A tryptophan sits midway along the helical stretch that formed this binding site, among leucines and a valine, with arginines and aspartates around them. It belongs to the target, the UPF0438 protein YifE from Gallaecimonas, or possibly one domain of it. The structures and binding effects described here were all model predictions, and experiments might tell a different story.

Target sequence: MQTSFVSSKRFFDQKHFPHGFARSGDFTRSEANLLEAHGQSLQALASGLLSPATAEEHQFLETCQGTRQPASALEKVWAKYQRILDNRKRVLTLCDDWASLRNAKARYDEPDDSSED

Starting minibinder, 76 residues: GKSKKELRKEIEKLIKKLRKQAQKYIKRSPIFAEFLKNLNAMQEIYEENKDEKEILEMILESLKEGDELLKELIAQ

Predicted structure:
Amino acid sequence: MQTSFVSSKRFFDQKHFPHGFARSGDFTRSEANLLEAHGQSLQALASGLLSPATAEEHQFLETCQGTRQPASALEKVWAKYQRILDNRKRVLTLCDDWASLRNAKARYDEPDDSSED
Amino acid sequence: GKSKKELRKEIEKLIKKLRKQAQKYIKRSPIFAEFLKNLNAMQEIYEENKDEKEILEMILESLKEGDELLKELIAQ
Repeated sequence: MQTSFVSSKRFFDQKHFPHGFARSGDFTRSEANLLEAHGQSLQALASGLLSPATAEEHQFLETCQGTRQPASALEKVWAKYQRILDNRKRVLTLCDDWASLRNAKARYDEPDDSSED
Repeated sequence: GKSKKELRKEIEKLIKKLRKQAQKYIKRSPIFAEFLKNLNAMQEIYEENKDEKEILEMILESLKEGDELLKELIAQ
């Protein structure tokens, strides 16, 4: 019996969570502990750097591919982590889009009201 | 700072205000339609993330920036 999700190092994401997962306000202590303990292997599996070796690891990959809903605590916390990163990126992109409206006046200030009827 | 409940209340009120204001001016310029498109996308992220305080804080700050932008676009 092989052990699933073995990681040799604690997992951190200094770019997006510079104060750690637990202090971000997005994760419970339990969730942060799971990410720290297993995130290295989860990331390696999700990215294809590591092939799955156990049934649990195969099932995890199915959640990454969208063919199965997250069920285990590890699967749920990884999905939550990815969703938070995606949603933060979407918010920042929308902020950039809003800010750019000030600079795009020539492209948007010209009337185009004759064609809408 | 503010609790999640307080953040949700402020976000919902501001979304409603901004939507109403931008819709009032939608025929003046396509810029208001683009503003509304971004507002709708922001609302979708909000609805999916009501329990995540940092995302709520980012959304509220972005909506406040959107409020100032909309005032500028209207006043031009």

The binder presented its second and third helices to the target. From helix 2, Phe35, Asn38 and Leu39 lay against the target's Trp98, Met42 covered Val91 and Leu94, and Ile31 reached Leu101 and Tyr108. From helix 3, Met58 rested on the target's Arg88, Val91 and Leu92. The binder's Glu48, Glu52, Glu54 and Glu72 formed salt bridges with the target's Arg90, Arg83, Arg88 and Arg102, respectively. Every mutation below was made in the binder, on the running best, which at first was this design.

The mutant with E54L, L63P and E72Y was predicted to associate with the target far less readily than the running best. It had no reliable pose, so only the old contacts could be read. The mutations removed the glutamates paired with the target's Arg88 and Arg102 and put a proline inside helix 3. Proline lacks the amide hydrogen that a helix needs, making it a plausible culprit, though its effect was not isolated.

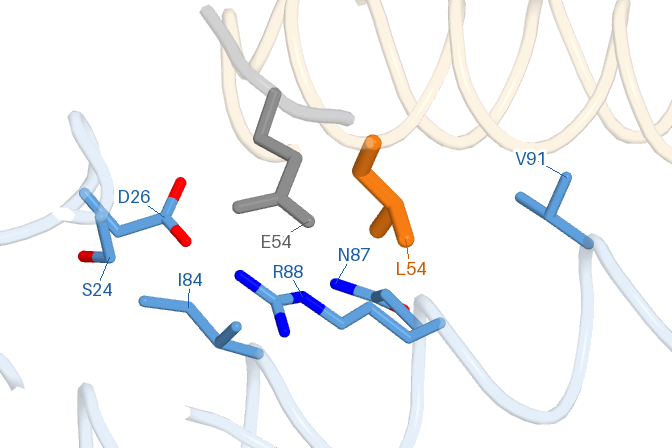
E54L near the target's Asp26 and Arg88, with the mutant laid onto the earlier pose, the old side chain gray, the new one orange and target residues blue. In every panel, a dashed line is a polar contact in that particular model; only those that persist from model to model count as bonds in the text.

There was reason to expect that E52K, E65F and G66N made binding far weaker. No dependable placement emerged. Lysine put a positive charge where the binder's Glu52 had paired with the target's Arg83, which may have caused repulsion. The binder's Glu65 had made no lasting contact, but Gly66 had grazed the target's Trp98, where a larger residue might not have fitted.

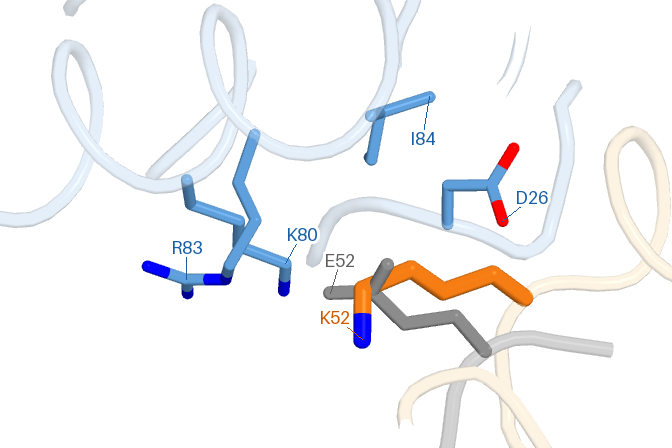
E52K with the target's Asp26, Lys80, Arg83 and Ile84.

The binder bearing E48G, E54P and G66M underperformed the running best by a wide margin in the predictions. Its position on the target was uncertain. It gave up the acids facing the target's Arg90 and Arg88, introduced glycine and proline into helices, and again enlarged position 66. Any of these could have contributed.

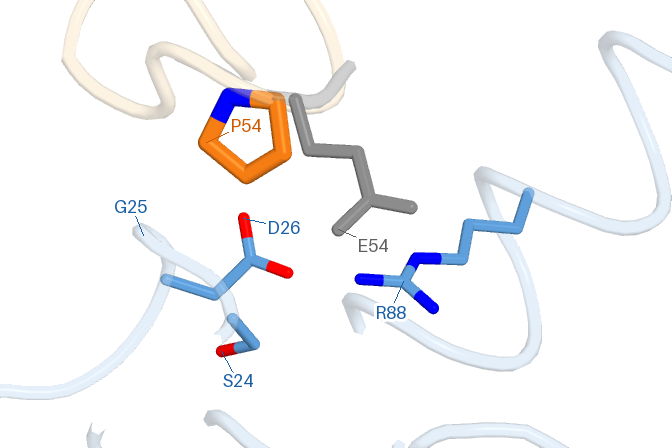
E54P near the target's Gly25, Asp26 and Arg88, with the mutant laid onto the earlier pose.

Consider I31F, L36M and A41E. Predicted affinity was neither appreciably raised nor lowered, and the starting design stayed. The binder's Phe31 kept the target's Leu101 and Tyr108 and added Ala104 and Lys105, while Met36, like the leucine before it, stayed out of the interface. Glu41 still touched the target's Leu94 but brought a negative charge close to Asp97. Elsewhere, the binder's Ser62 gained hydrogen bonding to Trp98. Gains and costs may have cancelled.

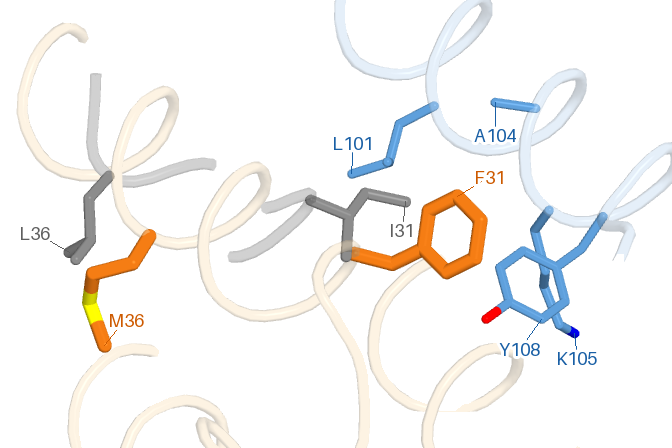
I31F and L36M, shown with the target's Leu101, Ala104, Lys105 and Tyr108.

Together, A41P, I45L and M58F were predicted to hinder binding severely. The complex could not be modelled with confidence. All the original residues had rested on the target's stretch from Asn87 to Leu94. A proline within helix 2 could have distorted that face of the binder, and a rigid ring may have fitted less well than the flexible Met58.

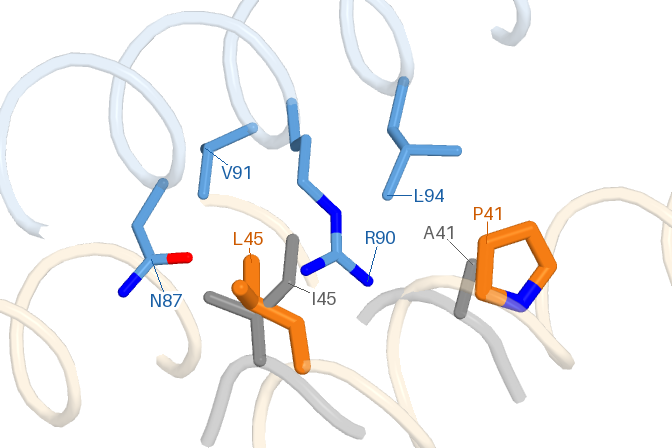
I45L and A41P with the target's Asn87, Arg90, Val91 and Leu94.

Computed affinity after E52W, E54S and L69M stood above that of the running best, and all three were carried forward. The binder's Glu54 had paired with the target's Arg88 at the price of sitting near the negative Asp26. Ser54 instead made hydrogen bonds to Asp26, including one involving backbone. Trp52 gave up the salt bridge to Arg83 and lay against the target's Asp26, Lys80 and Ile84. Met69 kept Leu101 and Arg102 but left Trp98.

Replacing repulsion with hydrogen bonding was an attractive explanation, although the mutations were not separated. Leucine and proline had also removed the charge at position 54, in mutants that fared badly, but neither side chain could offer a hydrogen bond.

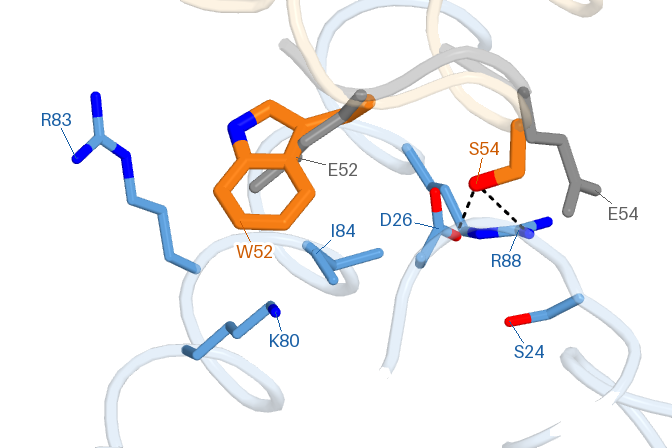
E54S and E52W with the target's Asp26, Lys80, Arg83, Ile84 and Arg88.

The Q76N mutant was modelled to associate about as readily as the running best and was not kept. The binder's terminal glutamine had leaned on the target's Lys105, and asparagine exchanged that for a backbone hydrogen bond to the same residue. At a chain end, which is often mobile, the two arrangements were perhaps of similar worth.

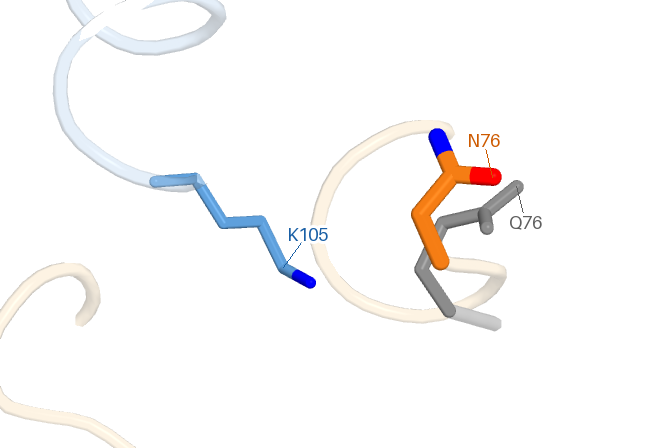
Q76N beside the target's Lys105.

There was reason to expect that W52T made binding stronger, and this mutant became the running best. Threonine kept the target's Asp26 and Ile84 while letting go of Lys80, and the binder's Ile55 lost its contact with Arg88. The contacts alone did not explain the gain. A small polar residue may have suited this binder loop better than a bulky indole. Because the mutation came alone, the improvement could be assigned to position 52.

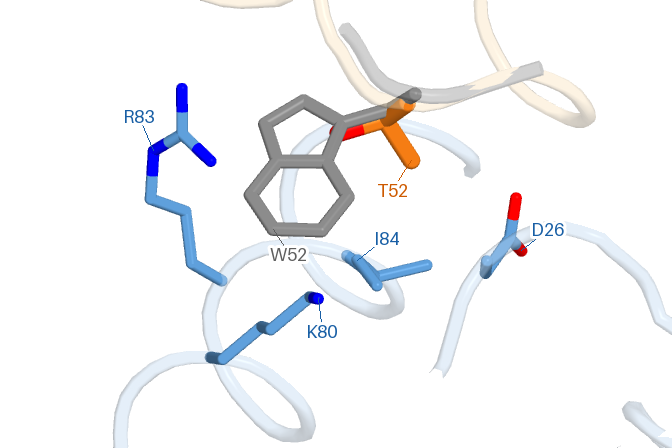
W52T with the target's Asp26, Lys80, Arg83 and Ile84.

The binder bearing I31F, I55V and M69L performed much like the running best in the predictions and was set aside. Phe31 touched the same target residues that isoleucine now did. Val55 shifted from the target's Ile84 to Asn87, and Leu69 added Trp98 and Leu101 to its contact with Arg102, while the binder's Phe35 lost Leu101. These hydrophobic exchanges seemed mainly to redistribute the packing.

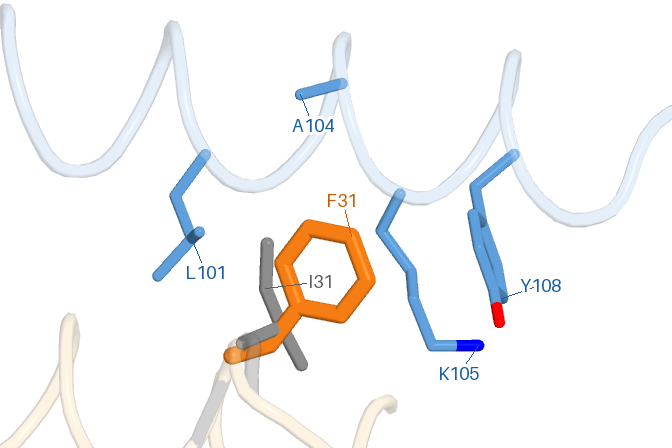
I31F with the target's Leu101, Ala104, Lys105 and Tyr108.

Consider E34S. Modelled affinity was essentially unchanged, so the glutamate stayed. Both side chains only brushed the target's Leu101, and a new contact between the binder's Ile59 and the target's Val91 brought no evident benefit. Position 34 appeared to be peripheral.

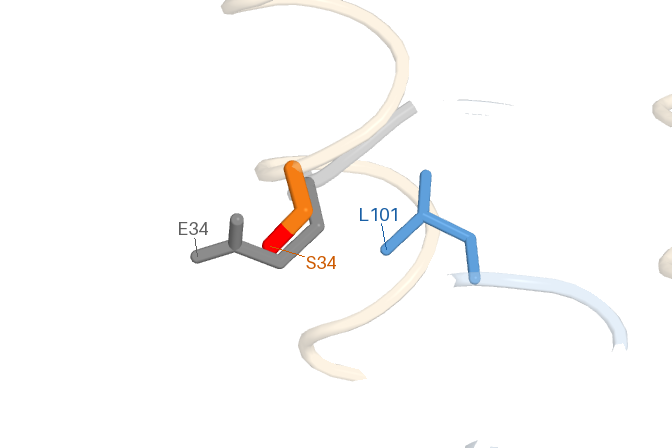
E34S near the target's Leu101.

For this binder, K4Q, L39Q and E72M were predicted to be roughly binding-neutral, and they were dropped. Position 4 skimmed the target's Gly25 before and after. Gln39 largely withdrew from Trp98, and Met72 replaced the salt bridge to Arg102 with packing, while the binder's Ile55 regained Arg88. An arginine offers a nonpolar stem as well as a charge, which may explain why methionine was accepted.

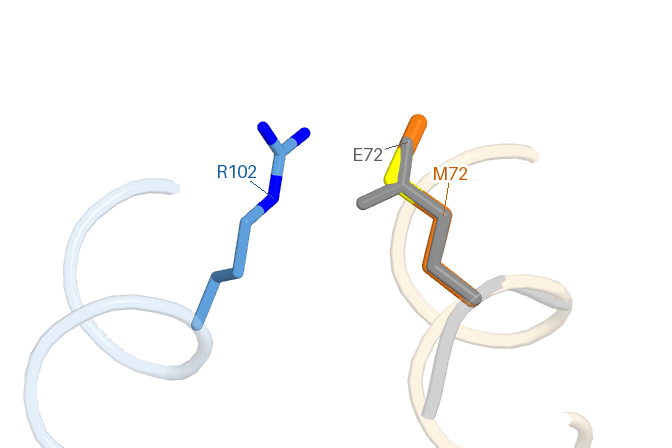
E72M beside the target's Arg102.

Expected affinity after E34D, F35H and K53R stood about level with that of the running best, which was retained. Asp34 settled against the target's Leu101, while His35 lost that residue but kept a ring against Trp98. Arg53 preserved the lysine's charge, its packing on the target's Gly25 and its backbone hydrogen bond to Asp26. The binder's Met42 and Ile55 gained Trp98 and Arg88, respectively, perhaps offsetting the lost hydrogen bond between Ser54 and Arg88.

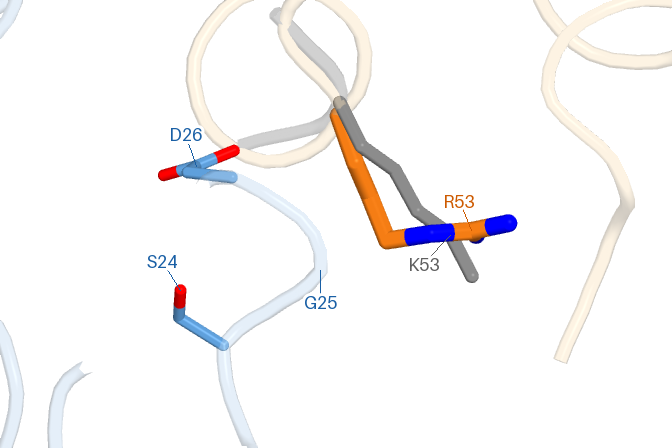
K53R with the target's Ser24, Gly25 and Asp26.

The mutant with F35L, M42S and K53E was predicted to associate less readily than the running best and was discarded. Leu35 still touched the target's Trp98 and Leu101. Ser42, however, lost Val91 and scarcely reached Leu94, which the binder's Ala41 also left. Glu53 kept the backbone bond to the target's Asp26 but lost Gly25 and brought an acid to an acidic loop. New contacts from the binder's Ile45, Ile59 and Ser62 did not make up the difference. Reduced hydrophobic cover at position 42 was a likely cause, though not a proven one.

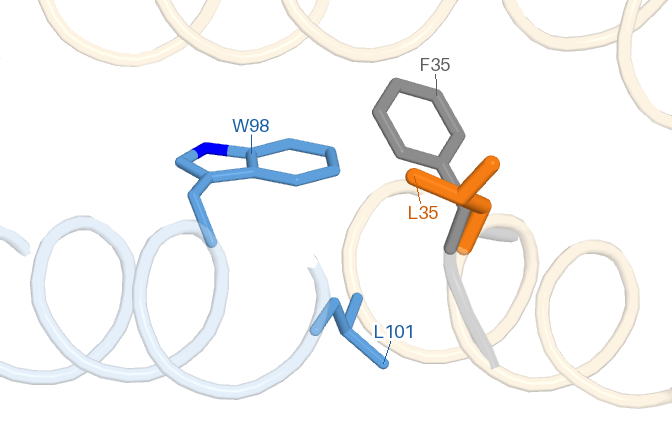
F35L with the target's Trp98 and Leu101.

There was reason to expect that N38I, I45V and Q76N made binding stronger, and this mutant took over as the running best. The binder's Asn38 had by then been touching only the target's Trp98, whereas isoleucine spanned Leu94, Asp97, Trp98 and Leu101. Val45 kept the target's Arg90 but released Val91, which the binder's Ile59 picked up, and Met42 reached Trp98. Asn76 again formed its backbone bond to Lys105. Since Q76N alone had made little difference, the helix 2 mutations were the likelier source. A nonpolar side chain suited the largely hydrophobic patch facing position 38, but its share could not be separated from that of I45V.

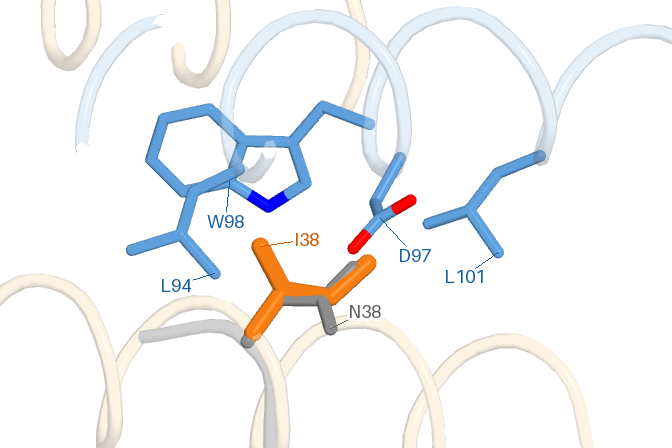
N38I with the target's Leu94, Asp97, Trp98 and Leu101.

The binder bearing I31F, Q43E and E65M was computed to perform like the running best and was not adopted. Phe31 added the target's Ala104, while neither Glu43 nor Met65 made a persistent contact. The binder's Glu34, Ile55 and Met69 gained packing, but Ser62 and Leu63 lost the target's Cys95 and Trp98, respectively. Once more, a mutant with a ring at position 31 offered no net advantage.

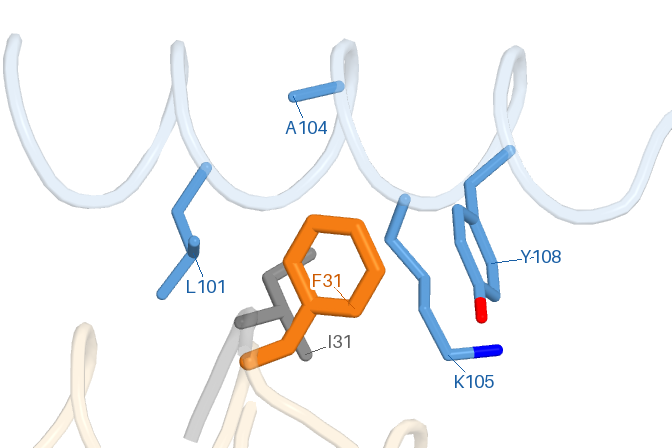
I31F with the target's Leu101, Ala104, Lys105 and Tyr108.

Consider M69L. Predicted affinity was neither noticeably raised nor lowered, and methionine remained. It had rested on the target's Ala99 and Arg102, while leucine covered Trp98, Leu101 and Arg102. Their equivalence suggested that the earlier gain with E52W, E54S and L69M had come mainly from positions 52 and 54.

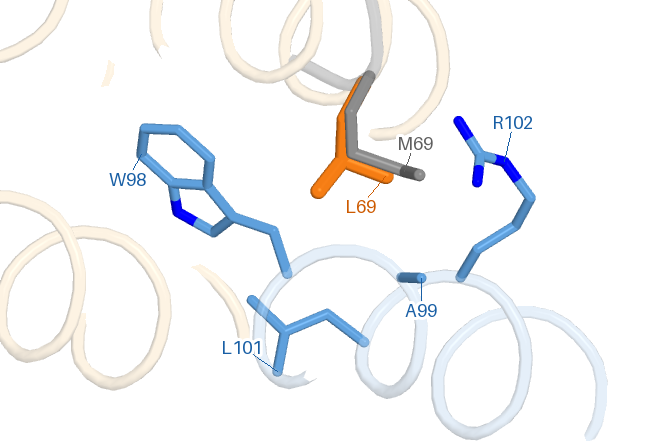
M69L with the target's Trp98, Ala99, Leu101 and Arg102.

Together, Q21T, I55V and M69L were predicted to be about binding-neutral and were not carried forward. Position 21 remained outside the interface, Val55 again traded the target's Ile84 for Asn87, and Leu69 repeated its previous contacts. The binder's Met42 lost Trp98 and Thr52 lost Asp26, apparently at little net cost.

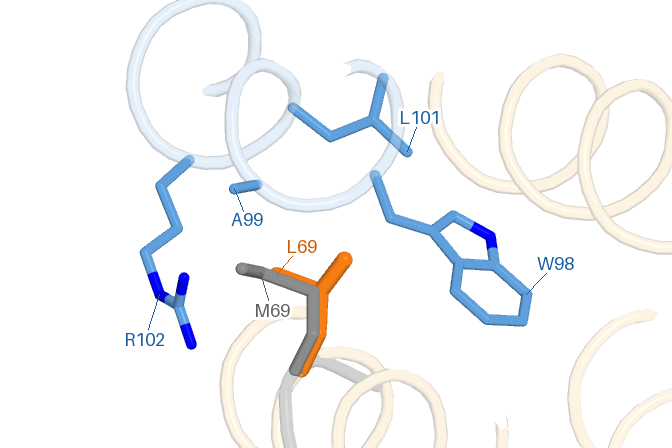
M69L with the target's Trp98, Ala99, Leu101 and Arg102.

The overall best design thus differed from the start by N38I, I45V, E52T, E54S, L69M and Q76N. It was predicted to bind far better, through a confidently modelled interface.

Final sequence: GKSKKELRKEIEKLIKKLRKQAQKYIKRSPIFAEFLKILNAMQEVYEENKDTKSILEMILESLKEGDEMLKELIAN

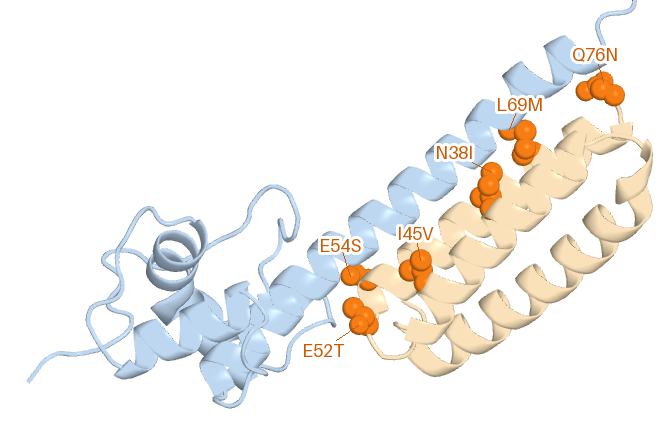
The whole final complex, with the target pale blue, the binder pale orange and side chains that differ from the start as orange spheres.

The predictions favored a binder that covered the target's Val91, Leu94, Trp98 and Leu101 with nonpolar side chains, notably Ile38 and Met42, supported by Phe35 and Met58. Near the target's Asp26, they favored small hydroxyl-bearing residues, Thr52 and Ser54, with lysine or arginine at position 53. The binder's Glu48 and Glu72 complemented the target's Arg90 and Arg102, although methionine was tolerated at 72. Binder positions 31, 55 and 69 accepted alternative hydrophobic residues without gain. The features to avoid, each seen only alongside other mutations, were prolines in the binding helices, serine at 42, larger residues at 66, lysine at 52 near the target's Arg83, and acids beside its Asp26.